Researcher: The target is Nucleotide modification associated domain-containing protein, with this sequence: MICKQKENKRIYFNDVLADIMINLSDILIAKNTDYGDSYDKRIEEYGHVALLIRLEDKLERLKTLYKKGSHEVNETIDDTLKDLAGYCILELVRKNRFIQTG

The starting minibinder is: PTVREAVESHISRSFNIIVNYYEAQGLYLTDELIDTHLRFVRENAFEVLVDFAGGKPSEEQLEEFRAVIEELAPIFKQRLIEWRDENQ

The predicted pose of the binder on its target:
Amino acid sequence: MICKQKENKRIYFNDVLADIMINLSDILIAKNTDYGDSYDKRIEEYGHVALLIRLEDKLERLKTLYKKGSHEVNETIDDTLKDLAGYCILELVRKNRFIQTG
Amino acid sequence: PTVREAVESHISRSFNIIVNYYEAQGLYLTDELIDTHLRFVRENAFEVLVDFAGGKPSEEQLEEFRAVIEELAPIFKQRLIEWRDENQ
């Protein structure tokens, strides 16, 4: 018989991962609906250096937030992590939207 | 940490990323591409300011930001031109 204690309760990895992925997907779909392929258009206009510059700026932001070590910055850390993941996912989407048949 | 320091760091990272990318890809950094990248770096600097401010920047932060960008943008452009002339 497995004893579950409130103090030691864990949420299963698969459930947490699924919730995060659904949330991020909803955010990215909503932004694309509102701004119509704006990421793709910015890559077309500015090239891949635009992605790299944005990723490096967000990474530097994340490093700064972790140095503060304050409990009050955790929501900002999460937002920064979502921005980083979001840019990576948007590039993967851009690369895979056109299926070659030949 | 100041508005100026945040913008300077952004510009420094952007320079390194651009020159490393063009060198690695074997691509020539034309004057048109320099102007295009400057335009993006200026636009993205505002996003860096918003992150620095934790939201809507104050009027004081905006004024400092505008002054810093006006000062640093032509320096950034000249650095890209000089890098190209020396390395490509």

Modeller: All structures and binding changes discussed here are computed predictions, not laboratory measurements.

Researcher: What happens with H37->W, in the binder's second helix?

Modeller: Predicted affinity falls sharply, so the starting sequence remains the working design. H37 rests against target V49, and tryptophan reaches both V49 and Y46. Elsewhere, binder N44 gains contact with target R54 but loses its hydrogen bond to target D57. Binder F40 leaves R54, and binder E43 loses its hydrogen bond to Y46. The larger ring may shift the helix enough to disturb these neighbours.

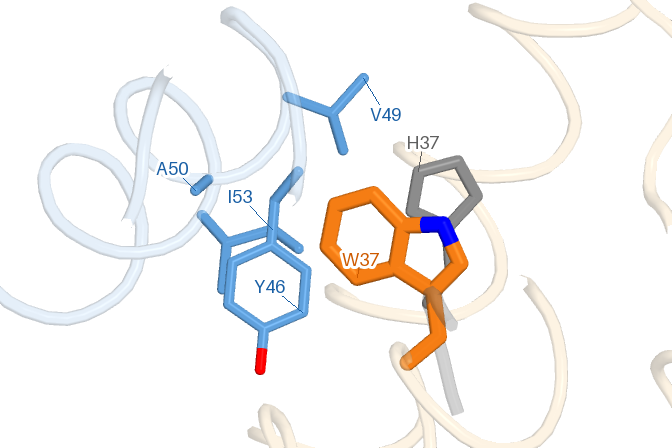
Binder edit H37->W near target Y46, V49, A50 and I53, with the old side chain gray, the new one orange and target residues blue. Only one of the repeated predictions is pictured each time, with dashes for its possible hydrogen bonds; the description keeps to bonds found in a majority of the models.

Researcher: How about P1->Q at the binder's N-terminus, together with I17->V in the first helix?

Modeller: Predicted affinity rises, and both edits enter the working design. Position 1 has no lasting target contact as either residue. Valine at 17 meets target L52, I53 and E56, as isoleucine did, and a salt bridge appears between binder E47 and target K58. The smaller side chain might fit this largely hydrophobic patch more easily, but neither edit can be credited separately.

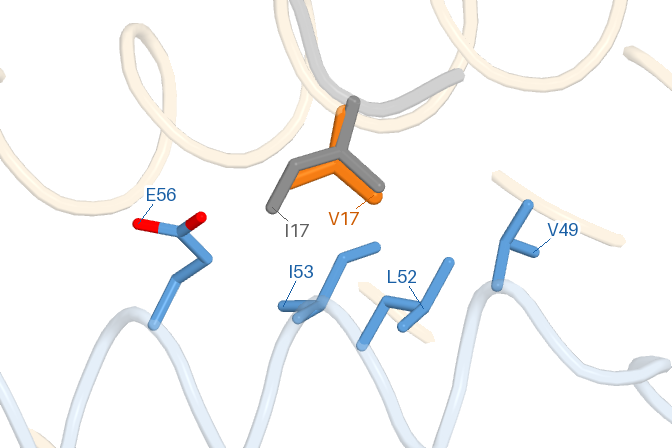
Binder edit I17->V with target V49, L52, I53 and E56.

Researcher: What does T36->I do in the second helix?

Modeller: It leaves predicted affinity about the same, and the working design keeps T36. Both side chains lie against target Y46. Both are also branched at the beta carbon, and the aromatic ring seems to accept either, with no evident reward for replacing the hydroxyl with more hydrocarbon.

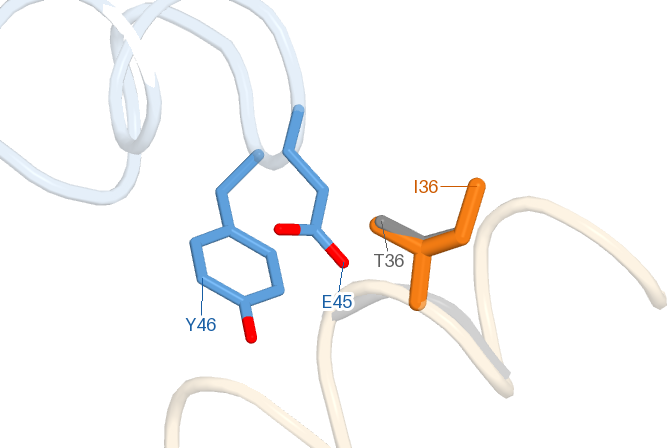
Binder edit T36->I beside target E45 and Y46.

Researcher: And V48->I, farther along that helix?

Modeller: Predicted affinity holds level, so V48 stays. Isoleucine touches target D57 just as valine does, while binder H10 loses its close packing with that aspartate. An extra carbon probably has little to offer a charged partner.

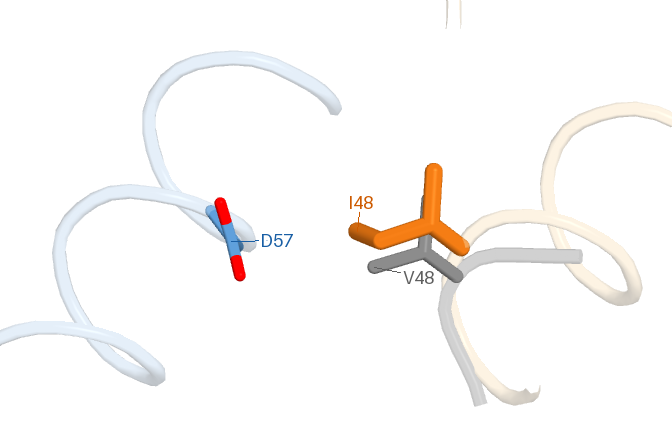
Binder edit V48->I next to target D57.

Researcher: Suppose the design has H10->F in the first helix and H37->L in the second.

Modeller: Predicted affinity falls, and neither edit is kept. H10 hydrogen-bonds to target D57. Phenylalanine touches D57 and target I53 but cannot make that bond. Leucine at 37 only grazes target Y46 and V49, where histidine sat against V49.

Binder N44 also loses its hydrogen bond to D57, binder R13 loses packing there, and binder D51 comes close to its like charge. The bond from binder E43 to Y46 goes too. Poorer polar pairing around D57 is a plausible cause, though either edit could be responsible.

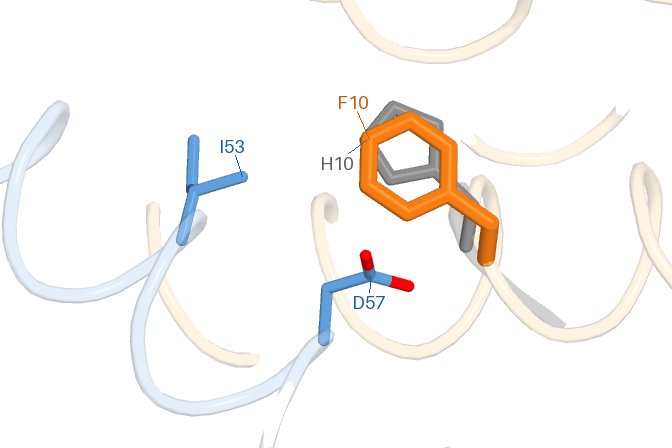
Binder edit H10->F with target I53 and D57.

Researcher: What about F40->Y with D51->N, both in the second helix?

Modeller: This pair lowers predicted affinity, so the working design is unchanged. F40 lies among target Y46, A50, I53 and R54. Tyrosine trades R54 for target R42 and hydrogen-bonds to the backbone of A50. D51 forms salt bridges with target K58 and R61, whereas neutral asparagine keeps only a hydrogen bond and packing with R61.

Target D57 also loses its hydrogen bond from binder N44 and its packing with binder R13 and V48. The missing charge could be costly, or the added hydroxyl could displace the ring, and this design cannot tell the two apart.

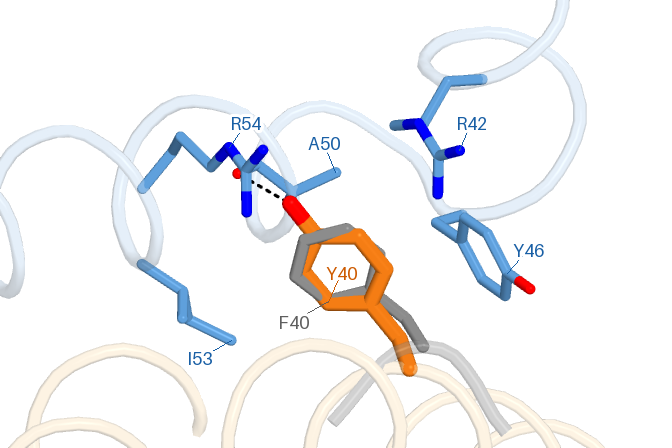
Binder edit F40->Y among target R42, Y46, A50, I53 and R54.

Researcher: How does N44->Q fare, also in the second helix?

Modeller: Predicted affinity rises, and Q44 joins Q1 and V17 in the working design. Asparagine hydrogen-bonds to target D57. Glutamine preserves that bond and also lies against target R54. Its extra methylene probably lets the amide reach the aspartate while the side chain covers more surface. The salt bridge from binder E47 to target K58 disappears, so it seems dispensable.

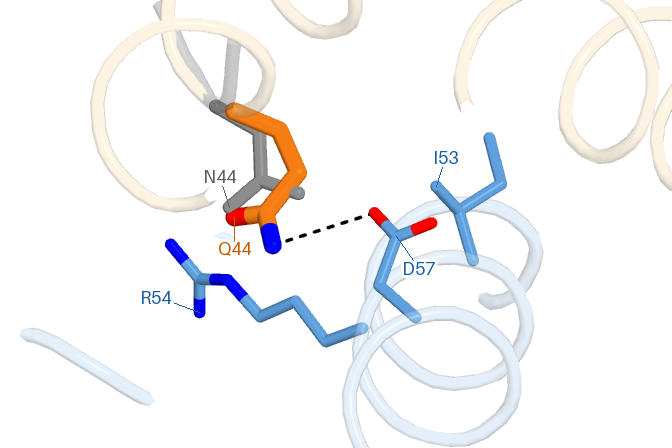
Binder edit N44->Q with target I53, R54 and D57.

Researcher: What if Q44->N is combined with D51->E?

Modeller: Then predicted affinity falls, and the working design retains Q44 and D51. Asparagine still bonds to target D57 but gives up target R54. Glutamate at 51 keeps the salt bridge to target K58 and still touches target R61, but loses the salt bridge and backbone hydrogen bond with R61. It also approaches the like charge of target D83.

Binder F40 moves from R54 toward target R42, and binder H10 and V48 lose packing with D57. The longer acid may be poorly placed, but undoing the favourable edit at 44 could explain the fall by itself.

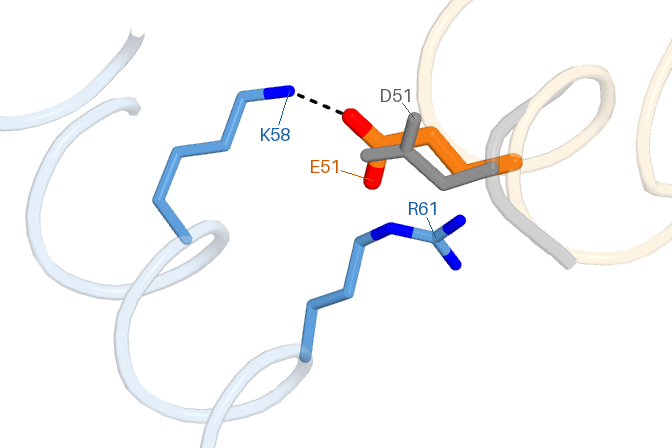
Binder edit D51->E beside target K58 and R61.

Researcher: What comes of T36->I alongside E64->A in the third helix?

Modeller: There is no real change in predicted affinity, and neither is carried forward. Isoleucine takes over threonine's contact with target Y46. Position 64 makes no steady contact with the target as glutamate or alanine, so removing its charge breaks no interface pairing.

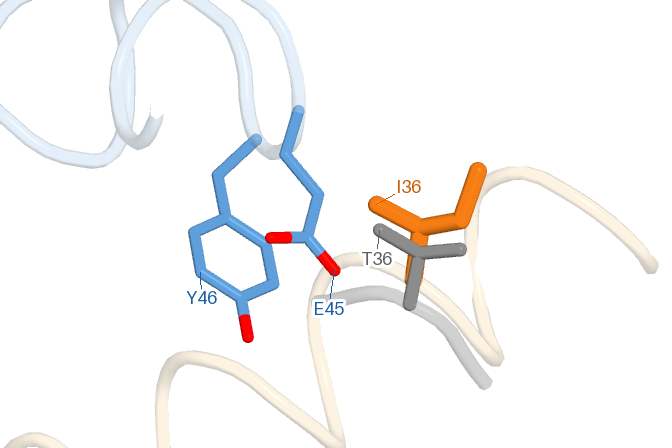
Binder edit T36->I near target E45 and Y46.

Researcher: And I69->L, in the third helix?

Modeller: Predicted affinity is essentially unchanged, so I69 remains. Neither isomer engages the target, and exchanging hydrophobic residues of equal size presumably leaves the binder's shape much as it was.

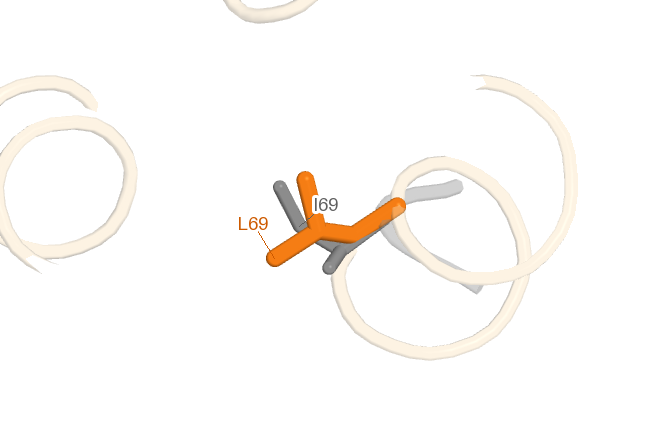
Binder edit I69->L, with no target residue close enough to draw.

Researcher: What does the charge reversal R66->D do in that helix?

Modeller: Predicted affinity stays about where it was, and the working design keeps R66. Neither arginine nor aspartate has a stable partner on the target, which probably explains why the sign of the charge matters so little here.

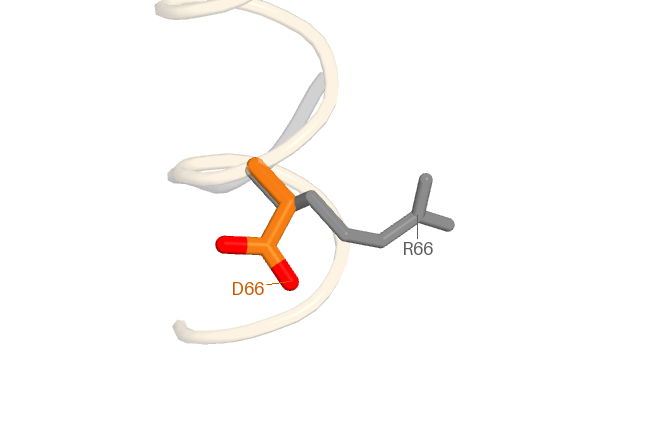
Binder edit R66->D, with no target residue within drawing range.

Researcher: How about R13->H in the first helix with V48->Y in the second?

Modeller: Predicted affinity falls with these, and both are dropped. R13 stretches along target E56, D57 and E60 and forms a salt bridge with D57. Histidine, shorter and mostly neutral, touches only E60. Tyrosine at 48 contacts D57 as valine did, gaining no new partner. Losing a long, positive side chain at this acidic patch is a likely cost, although the tyrosine's bulk may contribute.

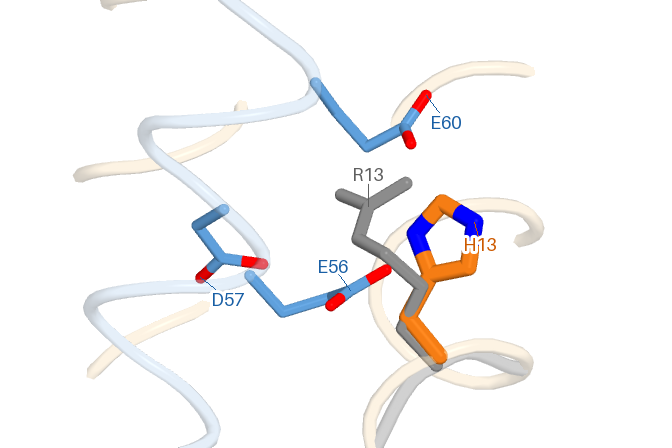
Binder edit R13->H with target E56, D57 and E60.

Researcher: What happens with E43->M in the second helix?

Modeller: Predicted affinity barely moves, so E43 stays. Glutamate forms a salt bridge with target R42 and a hydrogen bond with target Y46. Methionine gives up both and simply leans against R42, while binder Q44 gains a hydrogen bond to target R54. The new contacts may compensate, or the old ones may be worth little. This also suggests that losing the bond to Y46 was not the main problem in the designs with W37 or L37.

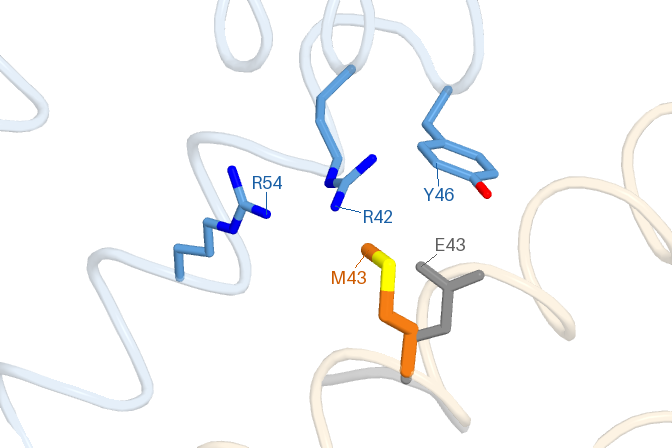
Binder edit E43->M among target R42, Y46 and R54.

Researcher: And S12->A in the first helix, paired with T36->I?

Modeller: The pair leaves predicted affinity level and is not adopted. Unlike its neighbour R13, binder position 12 has no regular contact with the target, with or without the hydroxyl. Isoleucine at 36 again meets target Y46, just as threonine does.

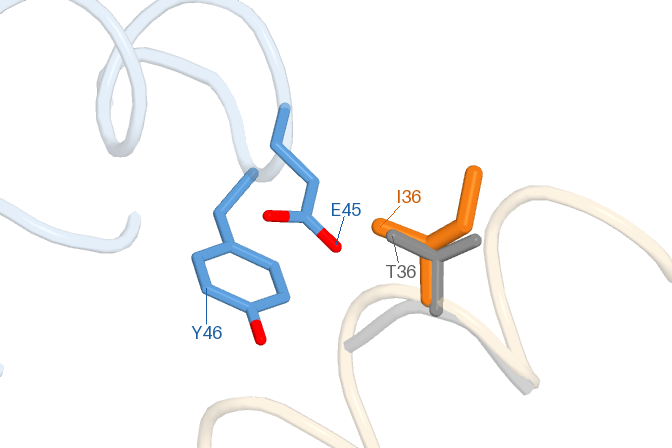
Binder edit T36->I alongside target E45 and Y46.

Researcher: What about A73->S in the third helix?

Modeller: Predicted affinity is much the same, and A73 is retained. Alanine makes no persistent target contact, and serine's added hydroxyl finds no partner there either.

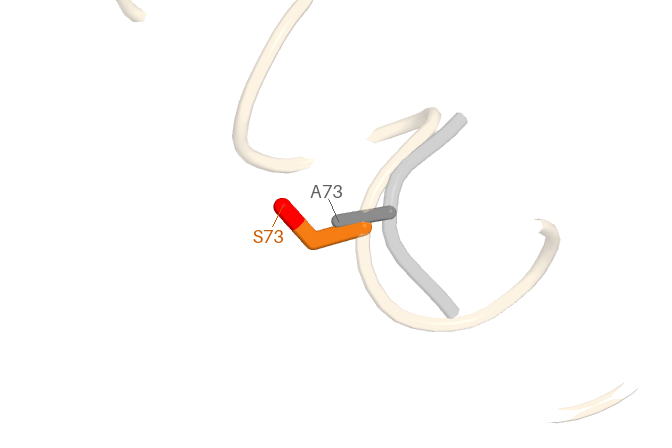
Binder edit A73->S, with no target residue near enough to show.

Researcher: How does V19->T fare in the first helix?

Modeller: It makes no appreciable difference to predicted affinity, so V19 stays. Although binder V17 and I18 touch the target, position 19 has no steady contact as either residue. Threonine has nearly valine's shape, and its polarity seems tolerated.

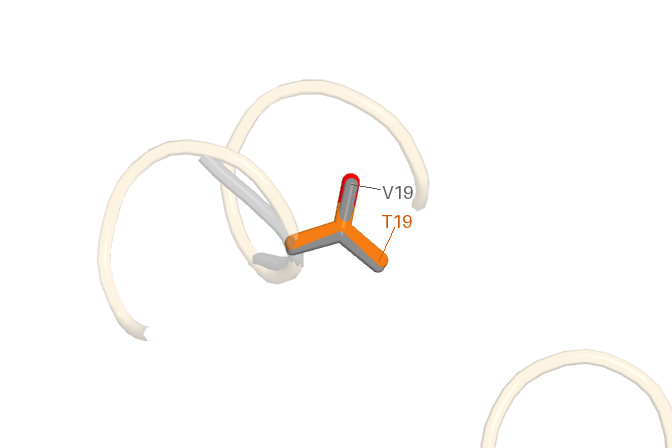
Binder edit V19->T, with no target residue close enough to appear.

Researcher: What follows from A6->V in the first helix together with T36->I?

Modeller: Predicted affinity holds steady, and the working design takes neither edit. The larger side chain at 6 still makes no lasting contact with the target, and position 36 keeps target Y46 as its partner.

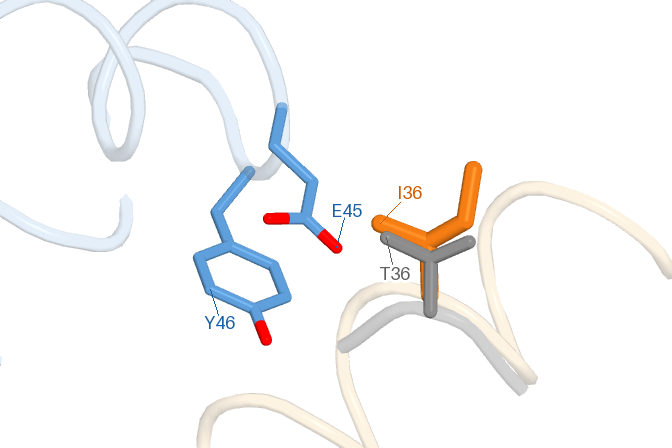
Binder edit T36->I next to target E45 and Y46.

Researcher: Which design is best overall?

Modeller: The one carrying P1->Q, I17->V and N44->Q. Its predicted affinity is higher than that of the starting binder, and its interface is modelled with confidence.

Its sequence is: QTVREAVESHISRSFNVIVNYYEAQGLYLTDELIDTHLRFVREQAFEVLVDFAGGKPSEEQLEEFRAVIEELAPIFKQRLIEWRDENQ

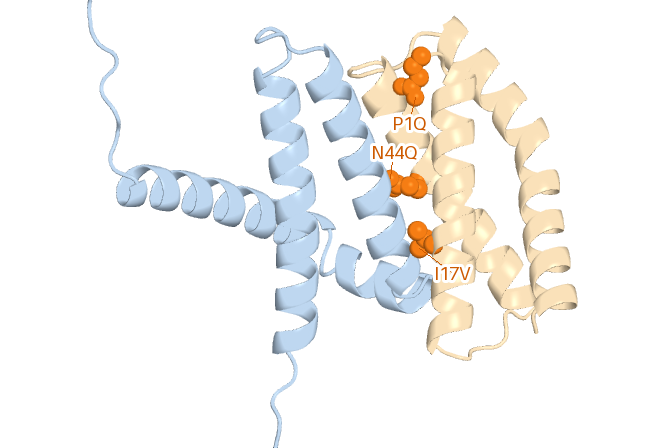
The whole final complex, with the target pale blue, the binder pale orange and the side chains that differ from the start as orange spheres.

Researcher: What does this target want from a binder?

Modeller: The predictions favour a close hydrophobic fit beside well-placed polar groups, supplied by the binder's first two helices. Binder S14, V17, I18, Y21, H37 and F40 cover the target surface around V49, A50, L52 and I53. The preferred design has a compact aliphatic residue at 17, histidine at 37 and phenylalanine at 40, though valine at 17 arrived with another edit and positions 14, 18 and 21 are never varied.

Around target D57, the predictions favour hydrogen-bond donors at binder 10 and 44 and arginine at 13. Glutamine at 44, which also reaches target R54, is the only gain traceable to a single edit. Aspartate at binder 51 suits target K58 and R61. The evidence for 10, 13, 40 and 51 comes from paired edits, so it is less certain.

The clearest thing to avoid is tryptophan at binder 37. Edits that disturb bonding to D57 or weaken the pairing with R61 also accompany lower predicted affinity. More hydrophobic side chains at binder 36, 43 and 48 bring no predicted gain, and neither do the third-helix edits away from the interface.